Q: A leucine at the end of a target helix is ringed by side chains from a nanobody. Which proteins are these?
Target: MNPADPKIAIGWTTAPQREVAESIGRALVDQKLVACAQVTGPVTSIYRWQSKLCQEEEFRLILKFSANRQEAVRDALLALHPYDTPQWIVTLADSSSTDYAAWVGGG
Starting nanobody: DVQLVESGGGLVQPGGSLRLSCAASESLSEIDILAWYRQGPGEQRELVAVIFLSGYTKYADSVKGRFTISRDNAKNMVYLLMSNLRPEDTAVYYCNRFYPEPWGQGTQVTVSS

Predicted starting complex, target first:
Amino acid sequence: MNPADPKIAIGWTTAPQREVAESIGRALVDQKLVACAQVTGPVTSIYRWQSKLCQEEEFRLILKFSANRQEAVRDALLALHPYDTPQWIVTLADSSSTDYAAWVGGG
Amino acid sequence: DVQLVESGGGLVQPGGSLRLSCAASESLSEIDILAWYRQGPGEQRELVAVIFLSGYTKYADSVKGRFTISRDNAKNMVYLLMSNLRPEDTAVYYCNRFYPEPWGQGTQVTVSS
């Protein structure tokens, strides 16, 4: 990895409807906080909350952005997202193709 | 670009209520996200409330339970109903799409005894 280029970060979240995930993704791309937003699903989310086993349909939103924007992306996502406690998990890419990394970082 | 004009501000006593309005120059039916922001004296502008085209909403913690955002797409209007107002709610309130849009003039809300 070129030390001058920031790593690609991948942000993971879910939304209650496809349209909501798409709206969030569009907003973050329009703000130039993320280079790419991908919506997929539905997924079945199974988890415990307040001592209850929950199961619900959600839609996954995957965001690609430069790691140096991670805090700005997190703050925007948390401010916008309709859940009080939305999923937000970030992973850093070990590697990527040179042209793709340049596009994410510059564009 | 859509133009958004805020109105409905004024002087109100603590504990009072006020409804802000935002008139759009074109149809809101294709605008995914609309929001109210506010800026108090010497402060940075902050997001107050968000409404999605789907009807989902999100509120800043400081106003949760007291403010309600709504949209009437047929009338091209966005509203912010503010209840149980406090002096710290004093600010210029702005309606906008969720970034990046030019900011309007805003509407002043003053909560003072």

A: The target is the divalent cation tolerance protein from Cerasicoccus, and its Leu80 meets all three of the nanobody's CDR loops. Every structure and outcome here is computed, with no experimental confirmation. Numbering runs sequentially along each chain.

Q: Binder Ile31 and Leu34 make no steady contact, while Ser54 grazes target Gln17 and Val20. Tell me whether Ile31Tyr + Leu34Met + Ser54Val affects binding.

A: It seems to: predicted binding improves, making this the incumbent, the design that further swaps build on. Val54 rests against target Glu19, and binder Asp32 gains a hydrogen bond to target Ser23. Either may help.

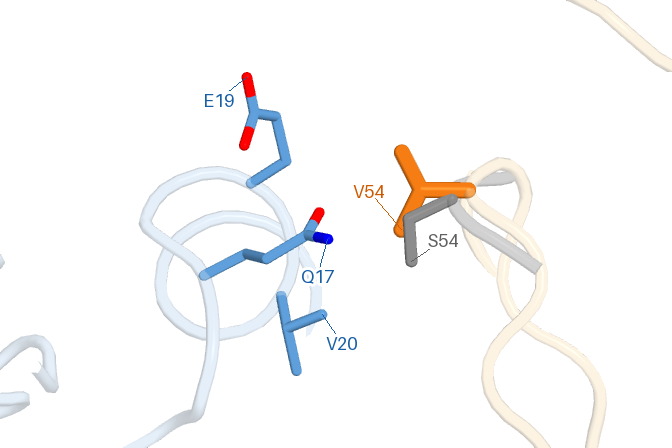
Ser54Val beside target Gln17, Glu19 and Val20, with the old side chain gray, the new orange and the target blue. These views use one predicted model apiece and draw its polar contacts as dashes; the text goes by what most predictions agree on, which may be fewer bonds.

Q: Binder Phe52 lies against target Val20, Ser23, Ile24, Leu80 and Pro82, and Tyr99 against target Gln31. Does Phe52Leu + Tyr99Arg bind less or more avidly than the incumbent?

A: Less avidly, by prediction. Leu52 keeps only target Val20, and Arg99's salt bridge to target Asp30 apparently cannot make up for the lost ring.

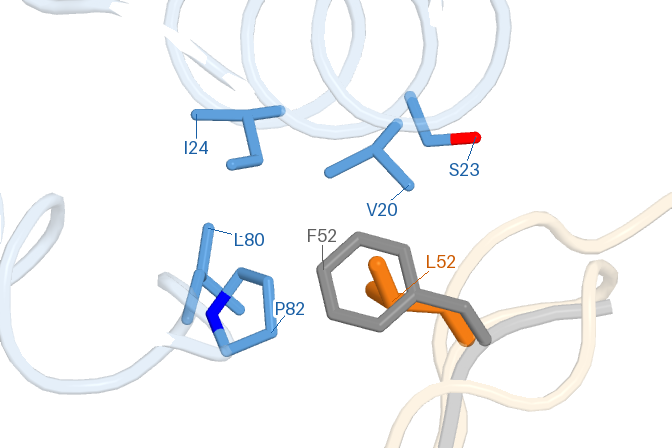
Phe52Leu with target Val20, Ile24, Leu80 and Pro82.

Q: Binder Tyr56 covers target Pro16, Gln17, Val20 and Pro82; Phe98 meets target Gln31, Ala76 and Leu80. Does Tyr56Met + Phe98Ser make the binder stickier?

A: No, it is predicted to be far less sticky. Met56 loses target Val20, and Ser98 retains only a backbone hydrogen bond to target Gln31. Removing both rings probably buries less nonpolar surface.

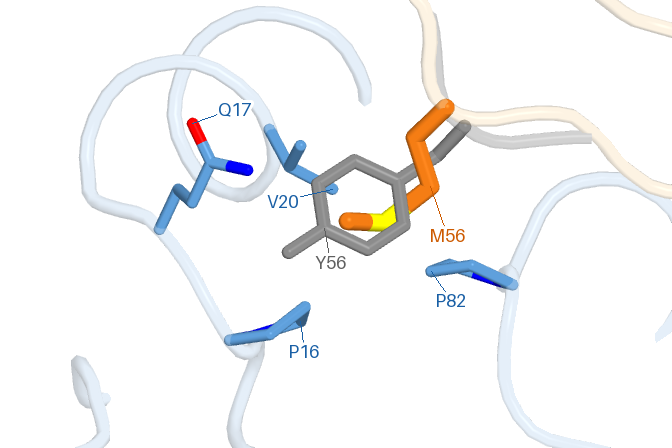
Tyr56Met with target Pro16, Gln17, Val20 and Pro82.

Q: Binder Lys58 hydrogen-bonds to the target backbone at Leu78, His81 and Tyr83; Val54 and Tyr99 touch target Glu19 and Gln31. Does Val54Leu + Lys58Arg + Tyr99Leu affect binding?

A: It seems to: modelled binding weakens. The leucines touch target Glu19 and Asp30. Arg58 forms a salt bridge with target Asp84 but keeps only the Leu78 hydrogen bond. Lysine's compact tip may fit those backbone carbonyls better.

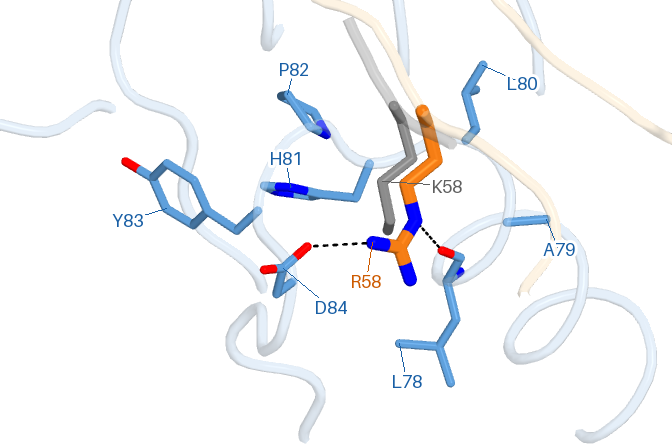
Lys58Arg with target Leu78, His81, Tyr83 and Asp84.

Q: Binder Leu53 and Pro100 lack steady contacts; Phe98 meets target Gln31, Ala76 and Leu80. Is Leu53Tyr + Phe98Tyr + Pro100Tyr less or more avid?

A: More avid, by prediction, and it becomes the incumbent. Tyr98 sits against target Ala27 and Leu80, while the other new tyrosines find no steady partner. Binder Tyr31 engages target Glu22 and Arg26 as binder Asp32 lets go, so the benefit may be partly indirect.

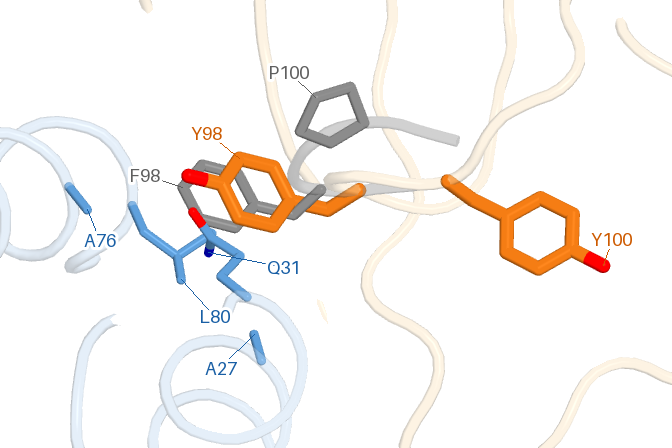
Phe98Tyr + Pro100Tyr with target Ala27, Gln31, Ala76 and Leu80.

Q: Binder Tyr53 is free, Lys58 holds the target backbone, and Tyr98 touches target Ala27 and Leu80. Is Tyr53Asn + Lys58Arg + Tyr98Phe stickier?

A: No, far less sticky, as computed. Asn53 stays free, and Phe98 meets target Ala76, Ala79 and Leu80. Arg58 reaches target Asp84 but drops Tyr83, and binder Tyr31 disengages. New salt bridges apparently fail to cover these losses.

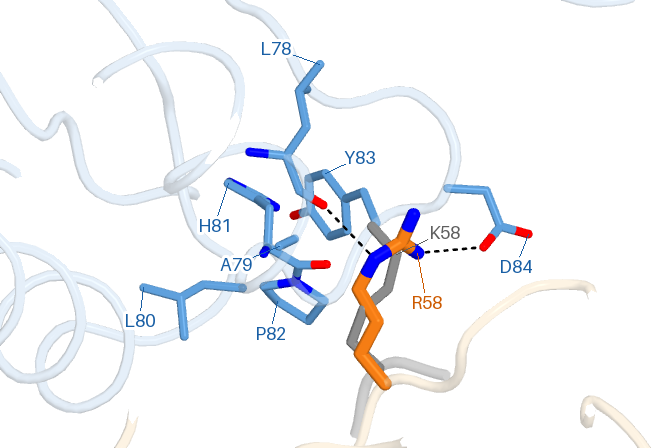
Lys58Arg with target Leu78 through Asp84.

Q: Binder Ile33 touches target Ser23 and Leu80, Tyr56 the Pro16 patch, and Tyr98 target Ala27 and Leu80. Tell me whether Ile33Arg + Tyr56Phe + Tyr98Leu matters.

A: It seems to: predicted binding weakens greatly. No reliable pose emerges, so contacts cannot explain why.

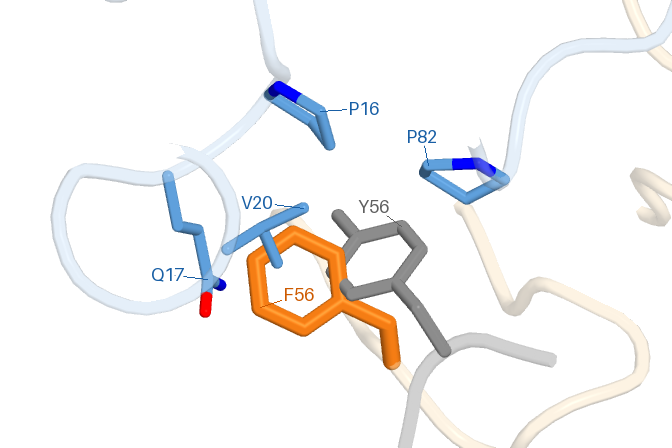
Tyr56Phe with target Pro16, Gln17, Val20 and Pro82.

Q: Binder Val54 and Tyr99 touch target Glu19 and Gln31; Glu101 has no steady partner. Does Val54Gly + Tyr99Leu + Glu101Gly bind less or more avidly?

A: Far less avidly, by prediction. Leu99 reaches target Gln31 and Ala76, but neither glycine makes steady contact, and binder Phe52 loses target Val20. The glycines may loosen their loops.

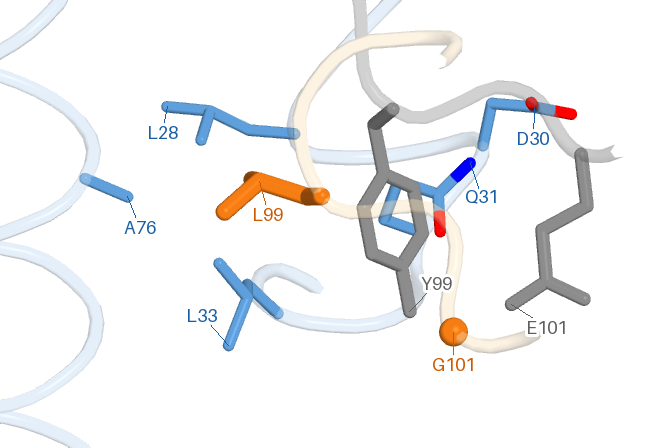
Tyr99Leu + Glu101Gly with target Asp30, Gln31 and Ala76.

Q: Binder Tyr31 holds target Glu22 and Arg26, Phe52 the Val20 patch, and Tyr99 target Gln31. Does Tyr31Val + Phe52Leu + Tyr99Trp make it stickier?

A: No, far less sticky in the model. Trp99 keeps target Gln31, but Val31 disengages and Leu52 misses target Ile24 and Pro82. Leucine again looks too small there.

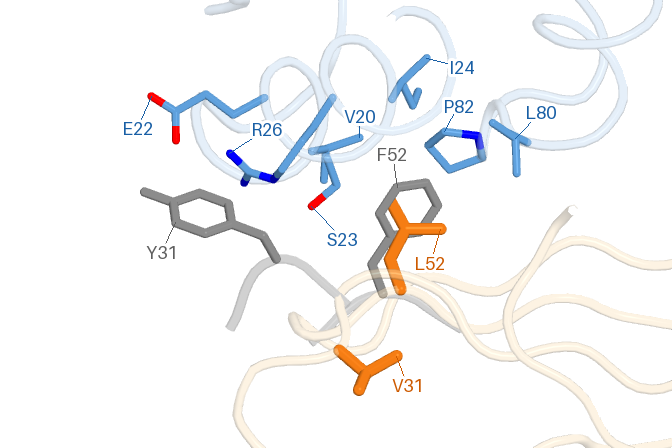
Phe52Leu + Tyr31Val with target Val20, Glu22, Ile24 and Arg26.

Q: Binder Val54, Tyr98 and Tyr99 still cover target Glu19, Ala27, Leu80 and Gln31. Does Val54Gly + Tyr98Phe + Tyr99Leu affect binding?

A: It seems to: computed binding falls sharply. Phe98 and Leu99 both reach target Ala76, but Gly54 loses target Glu19, and binder Lys58 loses its bond to target Tyr83. A looser CDR2 may be responsible.

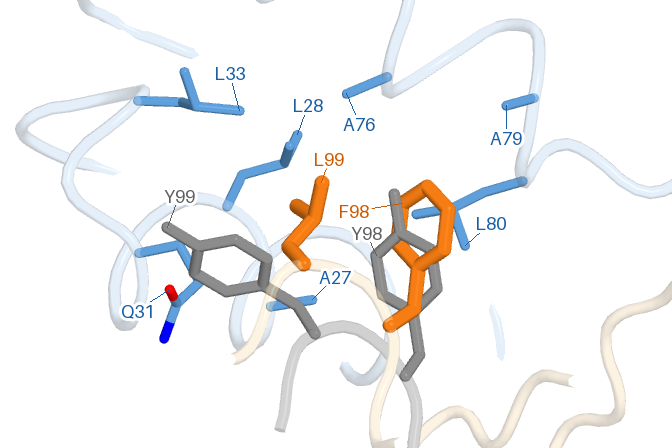
Tyr98Phe + Tyr99Leu with target Gln31, Ala76, Ala79 and Leu80.

Q: Tyr31Asn + Tyr99Pro replaces the rings touching target Glu22, Arg26 and Gln31. Is that design less or more avid?

A: About equally avid, by prediction, so the incumbent stays. Asn31 keeps target Arg26, and Pro99 meets target Ala27 and Gln31. New hydrogen bonds from binder Tyr98 and Tyr100 to target Gln31 and Asp30 may offset losing Glu22.

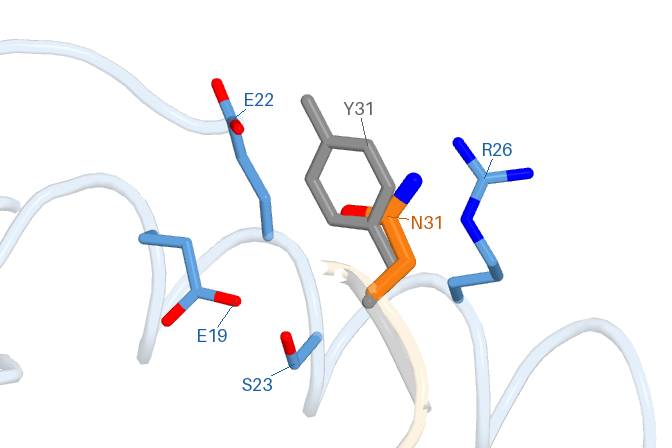
Tyr31Asn with target Glu22, Ser23 and Arg26.

Q: Binder Glu30 brushes target Ser23, and Tyr99 leans on target Gln31. Is Glu30Lys + Tyr99Leu stickier?

A: Yes, it is predicted to be stickier and becomes the incumbent. Both positions keep their partners, so their own contacts don't explain it. Shifts elsewhere might: binder Ile33 trades target Leu80 for Ile24, binder Leu47 meets target Ala79, and binder Tyr98 hydrogen-bonds to the target's Ala76 backbone.

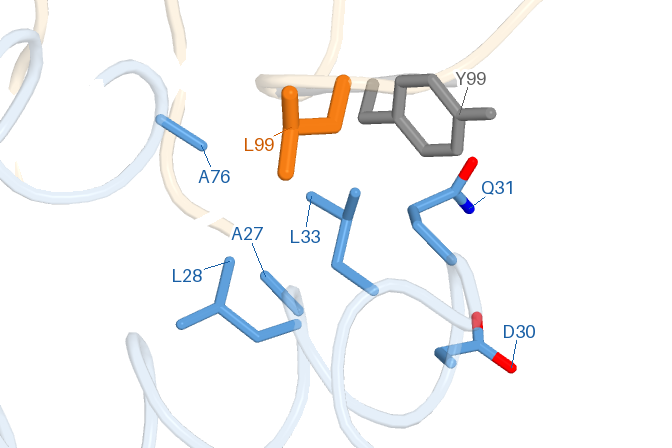
Tyr99Leu with target Ala27, Asp30, Gln31 and Ala76.

Q: Binder Tyr31 touches target Glu22 and Arg26, Val54 target Glu19, and Tyr98 target Ala76 and Leu80. Tell me whether Tyr31Val + Val54Ala + Tyr98Asp affects binding.

A: It seems to: predicted binding weakens greatly. Val31 contacts target Ser23 and Arg26, while Ala54 merely skims target Gln17. Asp98 pairs with target Arg26 but abandons Leu80 and sits near Asp30, which probably repels it.

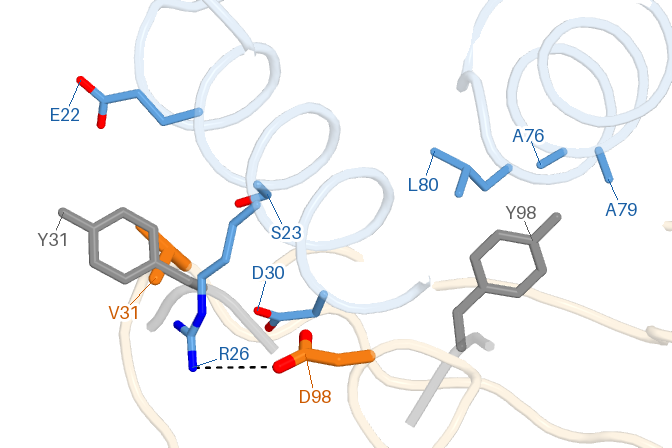
Tyr98Asp + Tyr31Val with target Glu22, Arg26, Asp30 and Leu80.

Q: Binder Phe52 and Tyr56 share target Val20 and Pro82, beside Lys58's backbone bonds. Does Phe52Ile + Tyr56Val + Lys58Thr bind less or more avidly?

A: Far less avidly, as modelled. Ile52 reaches target Val20, Ser23 and Leu80, but Val56 touches only target Val20, and Thr58 only target Pro82. These shorter side chains probably cannot span the site.

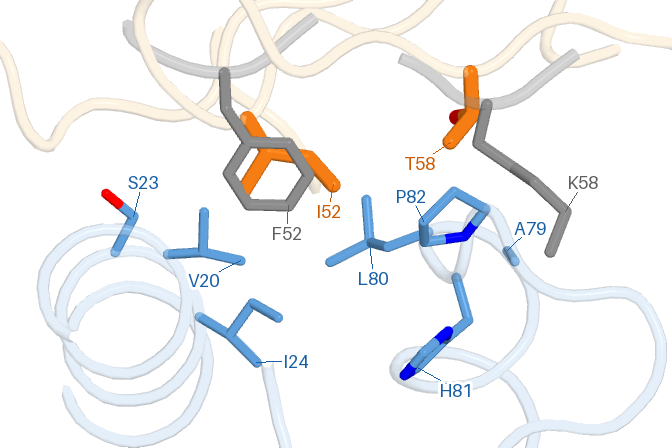
Phe52Ile + Lys58Thr with target Val20, Leu80, His81 and Pro82.

Q: Binder Ile33 touches target Ser23 and Ile24, Leu99 target Gln31, and Tyr100 now target Asp30 and Gln31. Is Ile33Glu + Leu99Asp + Tyr100Thr stickier?

A: No, far less sticky by prediction, and the pose changes. Glu33 only grazes target Arg26, while Asp99 and Thr100 lose steady contact. Added acids probably suit neither the nonpolar surface nor nearby target Asp30.

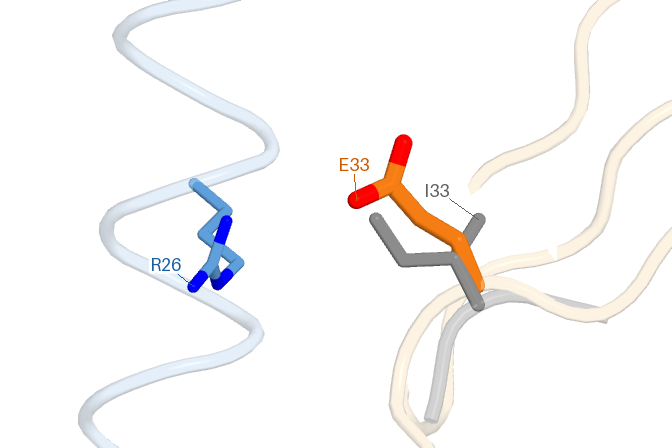
Ile33Glu with target Arg26, the old binder laid onto the new pose.

Q: Binder Tyr56 covers the target's Pro16 patch, Thr57 brushes target Pro82, and Tyr98 holds target Ala76 and Leu80. Does Tyr56Asp + Thr57Ser + Tyr98His affect binding?

A: It seems to: computed binding drops steeply. Without a dependable pose, blaming the lost tyrosines is only a guess.

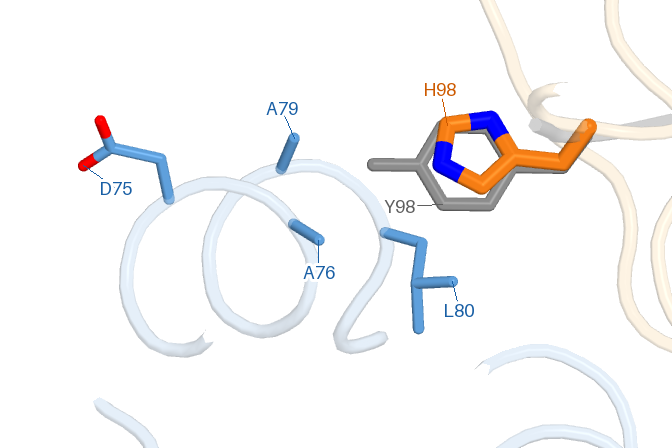
Tyr98His with target Ala76, Ala79 and Leu80, the variant laid onto the earlier pose.

Q: Which design comes out best?

A: The one carrying Glu30Lys + Ile31Tyr + Leu34Met + Leu53Tyr + Ser54Val + Phe98Tyr + Tyr99Leu + Pro100Tyr. It is predicted to bind far better than the start, with a confident interface.
Its sequence: DVQLVESGGGLVQPGGSLRLSCAASESLSKYDIMAWYRQGPGEQRELVAVIFYVGYTKYADSVKGRFTISRDNAKNMVYLLMSNLRPEDTAVYYCNRYLYEPWGQGTQVTVSS

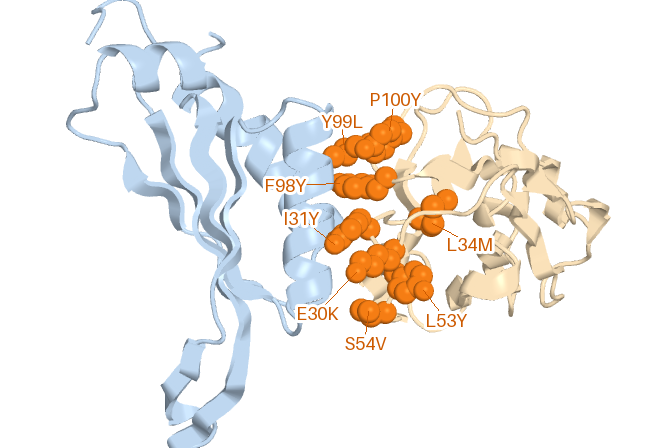
The final complex, target pale blue and binder pale orange, with side chains that differ from the start as orange spheres.

Q: What does this target want from a binder?

A: The swaps come in groups, so individual roles are inferred. The predictions favor aromatic rings at binder positions 52 and 56, over target Val20 and Pro82, and lysine at 58 for the target backbone at Leu78, His81 and Tyr83. They also favor binder Tyr98 against target Leu80, supported by nonpolar binder Ile33 and Val54. Binder positions 31 and 99 appear more tolerant. The predictions argue against shrinking the central rings, arginine at 58, glycine at 54, and charges at 33 or 98, even when a salt bridge is on offer.